Side-chain substitutions in an antibody Fv directed at an Oscillospiraceae ACT domain-containing protein

The antibody covered a surface of an ACT domain-containing protein from Oscillospiraceae made up of two helical stretches and the adjoining strand and loops. All structures and effects on binding were computed, and none was tested experimentally.

Target sequence: MEKHNCFIKQLSVIIENKKGAFADWALLLSENQIDLIAAAIAETGERGTLRAIVSEPQRAYELLSEKKYAVSLTDVLAVPLLDRPGALAELLDLLRDHNISVEYLYSFLRKLEGDGVVVLRVNLPGEAVKVLTTHGLTLLREEQLKKQ

Starting Fv: VH: DVQLQESGPSLVKPSQTLSLTCSVTGDAISDYLWSWIRKFPGNRLEYMGYVDNTGRTSYNPSLKSRISITRDTSKNQYYLDLNSVTTEDTATYYCANDIGEYWGQGTLVTVSA VL: DIVLTQSPATLSVTPGNSVSLSCRASQSVLFSLHWYQQKSHESPRLLIKYADEKESGIPSRFRGRGRGTRFRLSINSVETEDFGMYFCQQFYFGQGTFGGGTKLEIK

Structure prediction before any mutation:
């Protein structure tokens, strides 16, 4: 686990805060057979940052770049959590005990697996991989996301 | 190169506290999550709990009222205390790291009057 | 509490034949399932971690598979050194549970 790439690629896209902008973006991906697995928006007035996990991140990046979106690929951690009370709080407490700050997080549900997946951006990603895996948590690779 | 060695009494009386030491050589104790596991007569294994490099602990719920795992990084040692033992606590006790890349040799502790 | 059920309890095999050992979890443990071998008078030895990752130094005849609730350990062409106890363990978020074990013995 820890000897392989433990990061997945997230799209980070600047979206104007105007009518239909989010829908236009989503339809562009759909029309190109790129599945949207998860998304979160952080707004800062006139524009927002759209963070998304997609089925084909490199192809989505190239497509969105061609369409003149301000887009980048960001390495993030994807942590499956069993559906039990307090699992997210325990995860955050573990990271805090190891002095790892969470810059942002969002989550999505995997129907087939019956779990939730937390997407994390942290200040010490290498240390986070070590801490999480030694404490019995799994980090997903991109291949494992495509099967959903 | 990590080596682990359990030490402590081989005989403990009922109602007393079982106290064991795991001595670690080859690496600093702070590099790993350090665990206690025991093997009962009849080949059943039970995970007891861990202490990590920050001092964070996690204990088997069936033991959590009786168990304490602590560490001394200056000595590269970590410790098991199991309170109020009964004959059902007779087992071979092992220390191990993380998910068991390294194990100690084990020490048999018998609880009897 | 997660219960791991190993089957069969005892498996008799002639060296050279292949075997498959089963571990079933009462609820999903995702990939957090590990396999250990314990020979008489020895400490347990990690064979397979995270369902399918062989530990360093483990012979290629050992192979793990599974996810969720159903896991298997396969040993191709069993050698005489392979006889002993085999345990599965889940270790999810600081809570570990061992299965009851499978004894692999010579037929």
């Amino acid at each position: 686990m820890e000897k392989h790439n433990c990061f997945i690629k997230q799209l980070s896209v600047i979206i104007e805060n105007k009518k239909g902008a989010f829908a236009d973006w989503a339809l562009l991906l759909s029309e190109n057979q790129i599945d949207l697995i998860a998304a979160a928006i952080a707004e800062t007035g006139e524009r927002g940052t759209l963070r998304a996990i997609v089925s084909e991140p490199q192809r989505a990046y190239e497509l969105l770049s061609e369409k003149k979106y301000a887009v980048s690929l960001t390495d993030v951690l994807a942590v499956p959590l069993l559906d039990r009370p307090g699992a997210l709080a325990e995860l955050l407490d573990l990271l805090r005990d190891h002095n790892i700050s969470v810059e942002y997080l969002y989550s999505f549900l995997r129907k087939l697996e019956g779990d939730g997946v937390v997407v994390l951006r942290v200040n010490l990603p290498g240390e986070a991989v070590k801490v999480l895996t030694t404490h019995g948590l799994t980090l997903l690779r991109e291949e494992q996301l495509k099967k959903q | 190169d990590v080596q682990l060695q359990e030490s402590g009494p081989s005989l403990v009386k009922p109602s007393q506290t079982l106290s064991l030491t795991c001595s670690v050589t080859g690496d600093a104790i702070s590099d790993y999550l350090w665990s206690w596991i025991r093997k009962f007569p009849g080949n059943r294994l039970e995970y007891m709990g861990y202490v990590d490099n920050t001092g964070r602990t996690s204990y088997n719920p069936s033991l959590k009222s009786r168990i304490s795992i602590t560490r001394d990084t200056s000595k590269n040692q970590y410790y098991l205390d199991l309170n109020s033992v009964t004959t059902e606590d007779t087992a071979t006790y092992y220390c191990a790291n993380d998910i068991g890349e390294y194990w100690g040799q084990g020490t048999l502790v018998t609880v009897s009057a | 509490d997660i219960v791991l059920t190993q089957s069969p309890a005892t498996l008799s095999v002639t060296p050279g034949n292949s075997v498959s050992l089963s571990c079933r979890a009462s609820q999903s443990v995702l990939f957090s399932l590990h396999w250990y071998q314990q020979k008489s008078h020895e400490s347990p030895r990690l064979l397979i971690k995270y369902a399918d990752e062989k530990e360093s130094g483990i012979p290629s005849r050992f192979r793990g598979r599974g996810r969720g609730t159903r896991f298997r350990l396969s040993i191709n062409s069993v050698e005489t050194e392979d006889f002993g106890m085999y345990f599965c363990q889940q270790f999810y978020f600081g809570q570990g549970t061992f299965g009851g074990g499978t004894k692999l013995e010579i037929k």

Numbering is sequential along each chain, and antibody residues are marked heavy or light. Each mutant was made from the best design so far, the incumbent, and compared with it.

The first mutant combined heavy p.Arg56Lys with light p.Tyr92Asn. Heavy Arg56 had formed salt bridges with target Asp93 and Asp97 and lain against Leu94. Light Tyr92 had hydrogen-bonded to the backbone of target Leu82 and packed against Leu82, Arg84 and Leu137. Predicted affinity decreased sharply, and no reliable binding pose emerged. Lysine keeps the charge but may bridge two carboxylates less well, while asparagine lacks tyrosine's reach and ring surface.

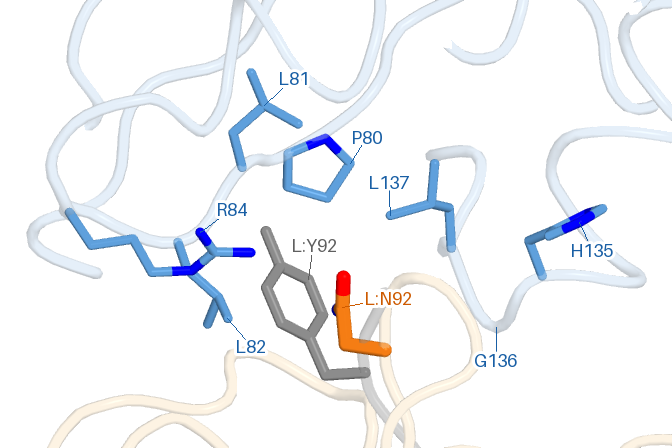
Light p.Tyr92Asn near target Leu82, Arg84 and Leu137, with the old side chain gray, the new one orange and target residues blue. Only one of the repeated predictions is pictured each time, with dashes for its possible hydrogen bonds; the text goes by what most predictions agree on, which may be fewer bonds.

Heavy p.Asp52Gln was paired with light p.Gly94Ser. The aspartate had hydrogen-bonded to target His98 and His135, and the glycine had made a backbone hydrogen bond with His135. The pair was predicted to be severely damaging, and the complex could not be modeled with confidence. Both substitutions added bulk near target His135, so crowding was a possible cause.

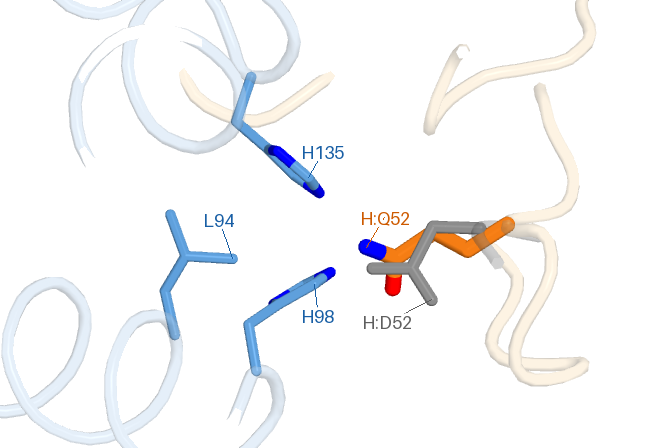
Heavy p.Asp52Gln with target Leu94, His98 and His135.

Heavy p.Asp52Ser and p.Arg56Trp together replaced the partners of the target's two histidines and two aspartates. A large decrease in predicted affinity followed, again without a dependable pose. Tryptophan cannot form salt bridges, which may have mattered, although its effect was not separated from that of the serine.

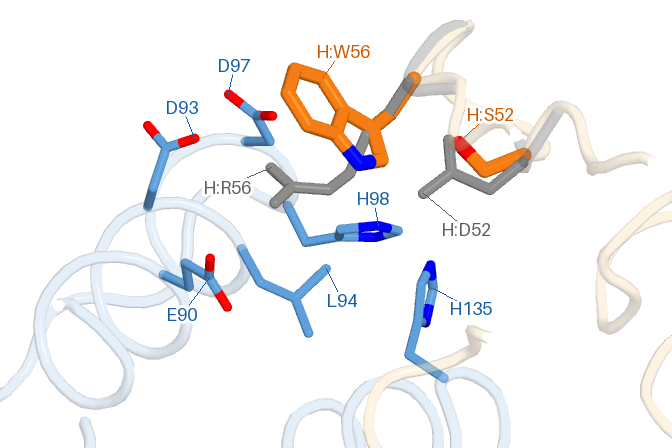
Heavy p.Asp52Ser and p.Arg56Trp laid onto the earlier design's pose, with target Asp93, Asp97, His98 and His135.

Heavy p.Asn53Arg altered a residue that had only grazed target His98, while heavy p.Arg56Ser removed the salt-bridging arginine. This mutant was predicted to be highly damaging, and its placement on the target was uncertain. An arginine nearby apparently did not compensate. Lysine, tryptophan and serine at heavy position 56 had all accompanied steep losses, suggesting a need for arginine, though each came with a second substitution.

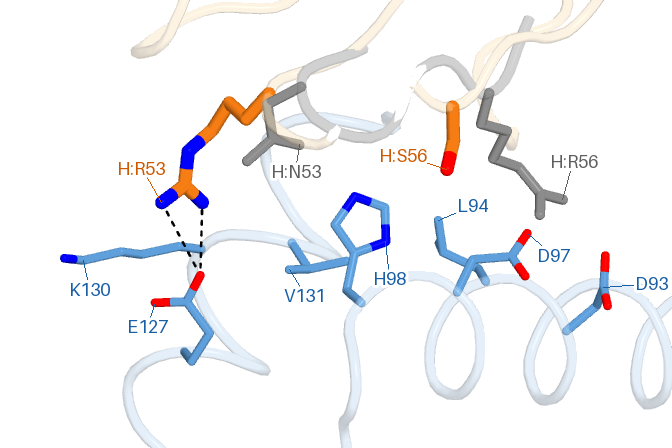
Heavy p.Asn53Arg and p.Arg56Ser with target Asp93, Leu94, Asp97 and His98.

Light p.Tyr50Phe was tested with light p.Gln95Arg. The tyrosine had brushed target Met1, Glu2 and Thr133, and the glutamine had no persistent contact. Predicted affinity increased, and the mutant became the incumbent. Light Phe50 packed against target Thr133 and Gly136, while light Arg95 made no lasting contact. Heavy Asp98, light Leu30 and light Phe31 gained packing on target Thr134, Leu81 and Thr138, respectively, although light Phe91 loosened from His135. Without its hydroxyl the ring may have settled closer, but neither substitution was tested alone.

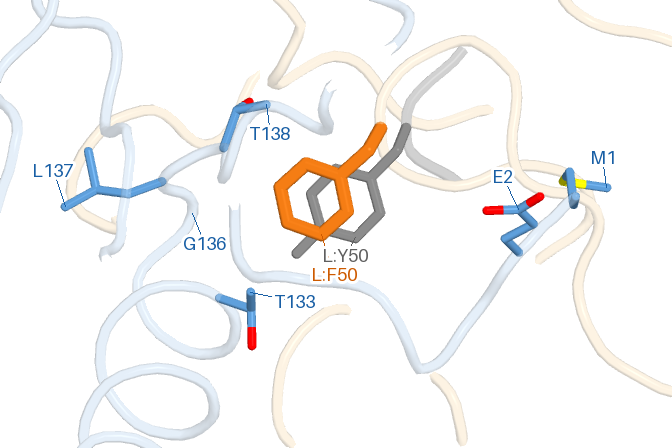
Light p.Tyr50Phe with target Met1, Glu2, Thr133 and Gly136.

Heavy p.Leu33Ala and p.Tyr50Phe changed two residues that had packed against target His135. The combination was predicted to be strongly damaging. Heavy Phe50 still met the histidine, but heavy Ala33 only skimmed Thr134, and light Phe93 lost contact with target Leu81. Shortening the leucine probably left one side of the histidine uncovered.

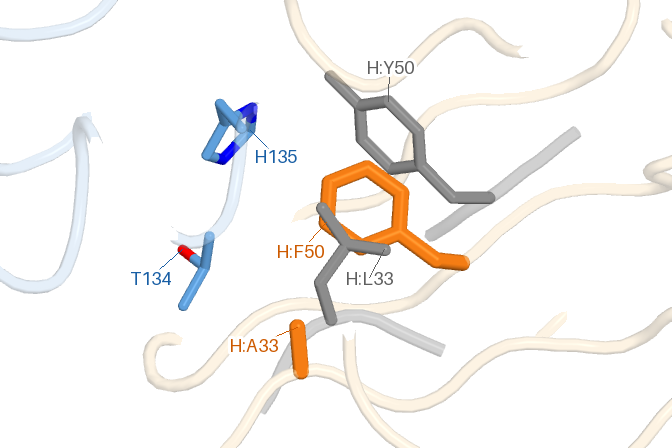
Heavy p.Leu33Ala and p.Tyr50Phe with target Thr134 and His135.

Another mutant carried heavy p.Asp98Glu and light p.Phe91Ile. The aspartate had rested on target Thr134, and the phenylalanine had lightly touched Thr134, His135 and Gly136. Predicted affinity decreased. Heavy Glu98 kept the threonine contact and light Ile91 packed on Gly136, while light Leu30 lost target Leu81 and light Phe31 gained Gln144. These small shifts did not clearly explain the result.

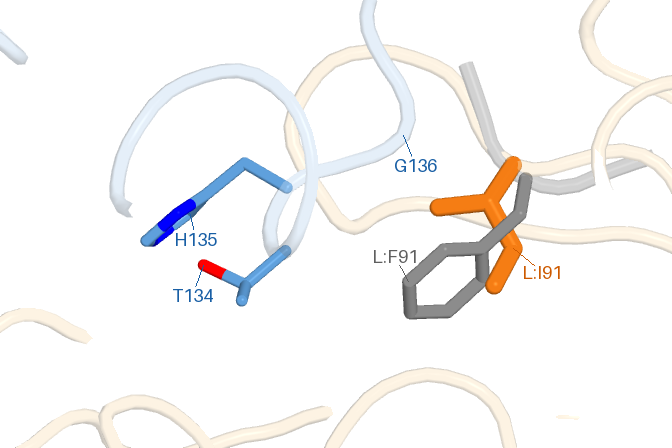
Light p.Phe91Ile with target Thr134, His135 and Gly136.

Heavy p.Tyr50Phe, at the residue lying against target His135, was next combined with light p.Arg95Ile, at a residue without a stable contact. These substitutions were predicted to be damaging. Heavy Phe50 retained its packing and light Ile95 found no partner, while light Phe93 again lost target Leu81. The missing hydroxyl or positive charge may have mattered. The loss was smaller than when heavy Leu33 had also been shortened, consistent with a role for that leucine.

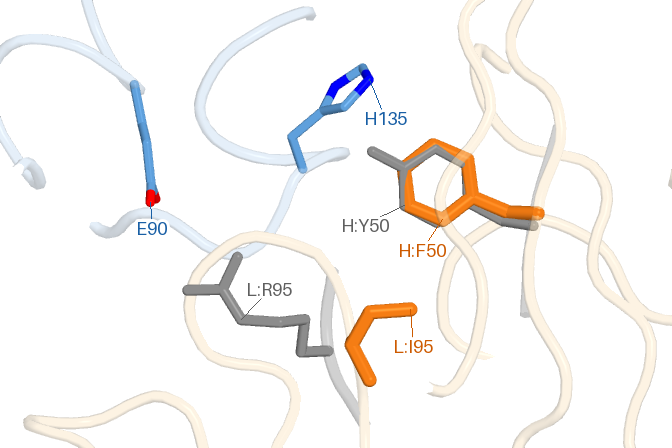
Heavy p.Tyr50Phe and light p.Arg95Ile with target Glu90 and His135.

Heavy p.Asp98Glu, at the contact with target Thr134, was also paired with light p.Leu30Met, whose leucine had covered target Pro80, Leu81 and Leu82. The result was a decrease in predicted affinity. Heavy Glu98 now made only marginal contact with the threonine, and light Met30 exchanged Leu81 for Asp115. Branched leucine may have fitted this nonpolar patch better, although the glutamate, present in two weaker mutants, was equally suspect.

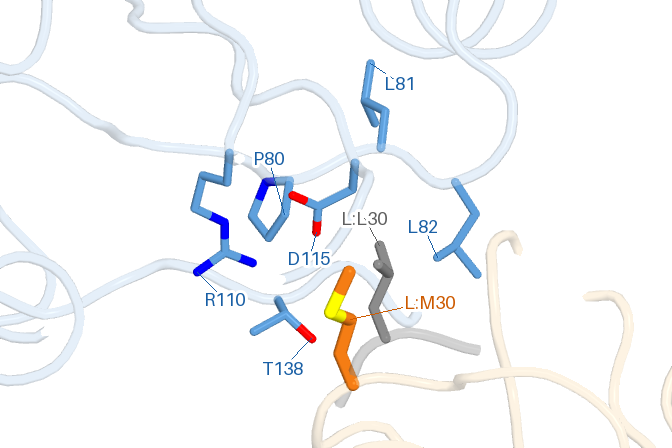
Light p.Leu30Met with target Pro80, Leu81, Leu82 and Asp115.

Light p.Phe93Leu and p.Arg95Val were introduced together. The phenylalanine had packed against target Leu81, Glu90, Leu91 and Leu137 and made a backbone hydrogen bond with His135, whereas the arginine had no regular partner. Predicted affinity decreased relative to the incumbent. Light Leu93 kept that bond but packed only on Leu94 and Leu137, light Val95 engaged nothing consistently, and light Gly94 lost its bond to His135. Leucine was probably too small for this largely hydrophobic site, though the lost charge may have contributed.

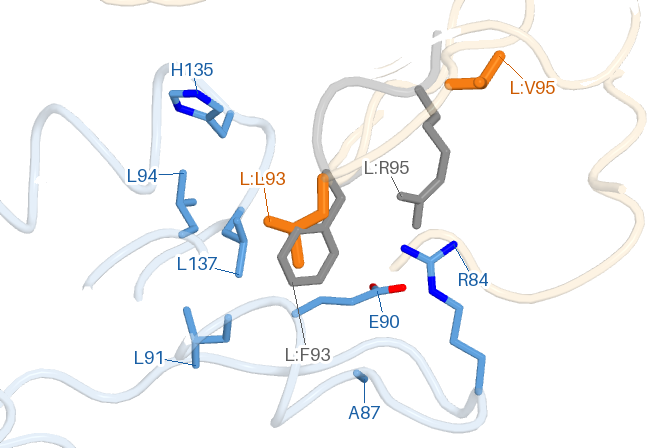
Light p.Phe93Leu and p.Arg95Val with target Glu90, Leu91, Leu94, His135 and Leu137.

Heavy p.Asp52Ser was then joined by light p.Phe91Asn. The aspartate had hydrogen-bonded to target His98 and His135, while the phenylalanine had sat loosely beside Thr134, His135 and Gly136. The pair was predicted to be advantageous and was carried forward. Both new side chains made only faint contacts, but heavy Tyr50 gained a hydrogen bond to His135, heavy Thr54 gained one to the Asp97 backbone, and light Ser32 packed on Gly136. The smaller residues may have let their neighbors approach the target. The result also suggested that the serine's earlier failure alongside heavy p.Arg56Trp owed more to the tryptophan.

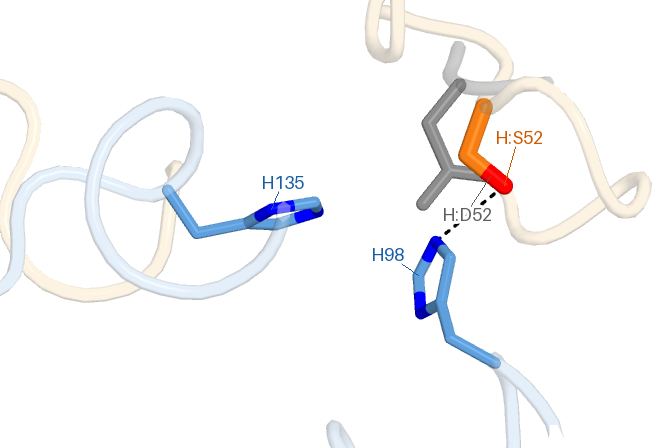
Heavy p.Asp52Ser with target His98 and His135.

Heavy p.Ile99Ala and light p.Ser56Lys affected an isoleucine at the fringe of target Thr133 and Thr134 and a serine with no sustained contact. Predicted affinity decreased substantially. Neither new residue engaged the target steadily, and heavy Tyr32 lost its hydrogen bond to target Glu127 and its packing on Glu127 and Lys130. Light Arg67 gained a bond to the target Glu113 backbone but approached the like-charged Arg110. The isoleucine may have supported the neighboring heavy-chain loop indirectly.

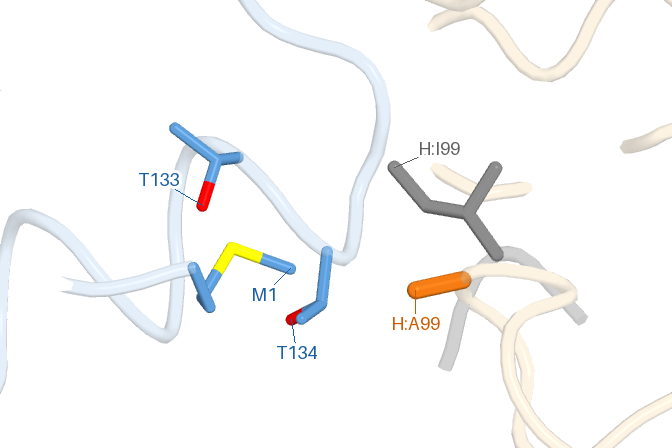
Heavy p.Ile99Ala with target Met1, Thr133 and Thr134.

Heavy p.Tyr32His was combined with light p.Phe50Ile. The tyrosine had hydrogen-bonded to target Glu127 and lain along Glu127, Lys130, Val131 and Thr134, and the phenylalanine had covered Thr133, Gly136 and Leu137. The model indicated a very damaging effect. Heavy His32 had no consistent contact, and light Ile50 packed only on Thr138. Heavy Leu33 lost target His135 and heavy Arg56 lost Asp93, while light Glu53 and Arg67 gained salt bridges with target Arg141 and Asp115. Shrinking both aromatic residues apparently let the antibody shift away from the helices.

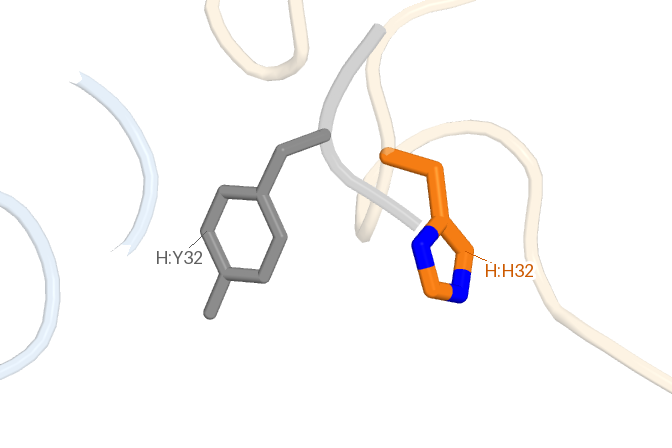
Heavy p.Tyr32His, with the old binder laid onto the new pose and no target residue close enough to be drawn.

Heavy p.Ala28Ser, at a residue without stable contacts, accompanied light p.Phe31Leu, whose ring had rested on target Thr138. Predicted affinity increased, and this mutant replaced the incumbent. Heavy Ser28 still had no steady partner, and light Leu31 kept the threonine contact. Heavy Arg56 added packing on target Asp97 and His98, light Phe93 gained Leu94, and light Arg95 was no longer close to the like-charged target Arg84. The benefit seemed indirect and could not be assigned to either substitution.

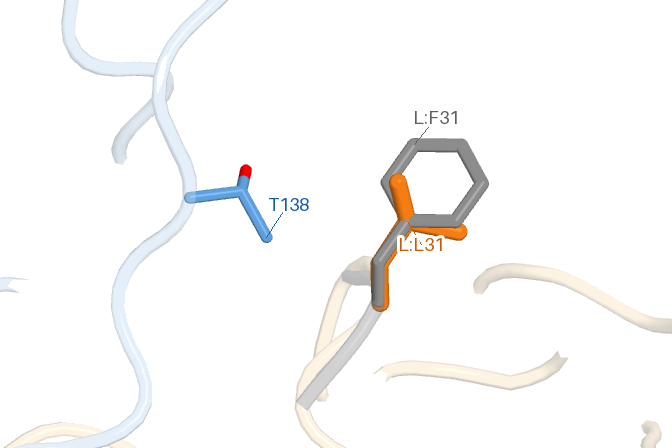
Light p.Phe31Leu with target Thr138.

That mutant was the best design overall, with a confidently modeled interface and a large increase in predicted affinity over the start. It carried heavy p.Ala28Ser and p.Asp52Ser and light p.Phe31Leu, p.Tyr50Phe, p.Phe91Asn and p.Gln95Arg. In its model, heavy Ser52 hydrogen-bonded to target His98, and light Arg95 formed a salt bridge with target Glu90.

Final Fv: VH: DVQLQESGPSLVKPSQTLSLTCSVTGDSISDYLWSWIRKFPGNRLEYMGYVSNTGRTSYNPSLKSRISITRDTSKNQYYLDLNSVTTEDTATYYCANDIGEYWGQGTLVTVSA VL: DIVLTQSPATLSVTPGNSVSLSCRASQSVLLSLHWYQQKSHESPRLLIKFADEKESGIPSRFRGRGRGTRFRLSINSVETEDFGMYFCQQNYFGRGTFGGGTKLEIK

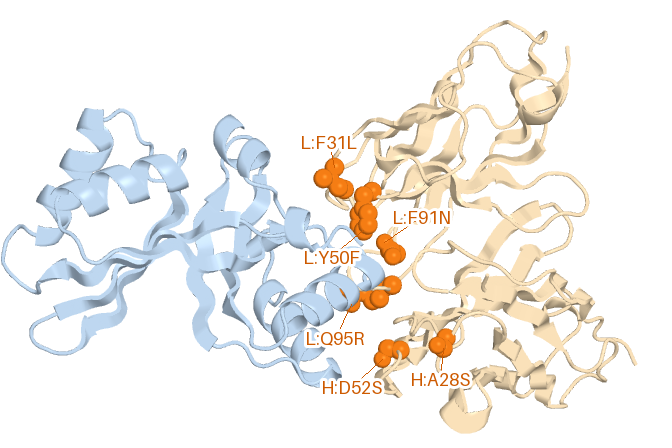
The whole final complex, with the target pale blue, the binder pale orange and side chains that differ from the start shown as orange spheres.

The predictions favored enclosing target His135 with heavy Leu33, the hydrogen-bonding heavy Tyr50 and the backbone of light Phe93 and Gly94. They favored arginines at heavy 56 and light 95, facing target Asp93, Asp97 and Glu90. Large aromatic side chains suited heavy 32 along the Glu127 helix, light 50 over Thr133 and Gly136, light 92 at Leu82, and light 93 among the target's leucines. Leucine suited light 30 and 31, and compact polar residues suited heavy 52 and light 91. Because substitutions came in pairs, each preference remained an inference. The models argued against shrinking the aromatic anchors, removing either arginine, adding bulk beside target His135, lengthening heavy Asp98 or trimming heavy Ile99.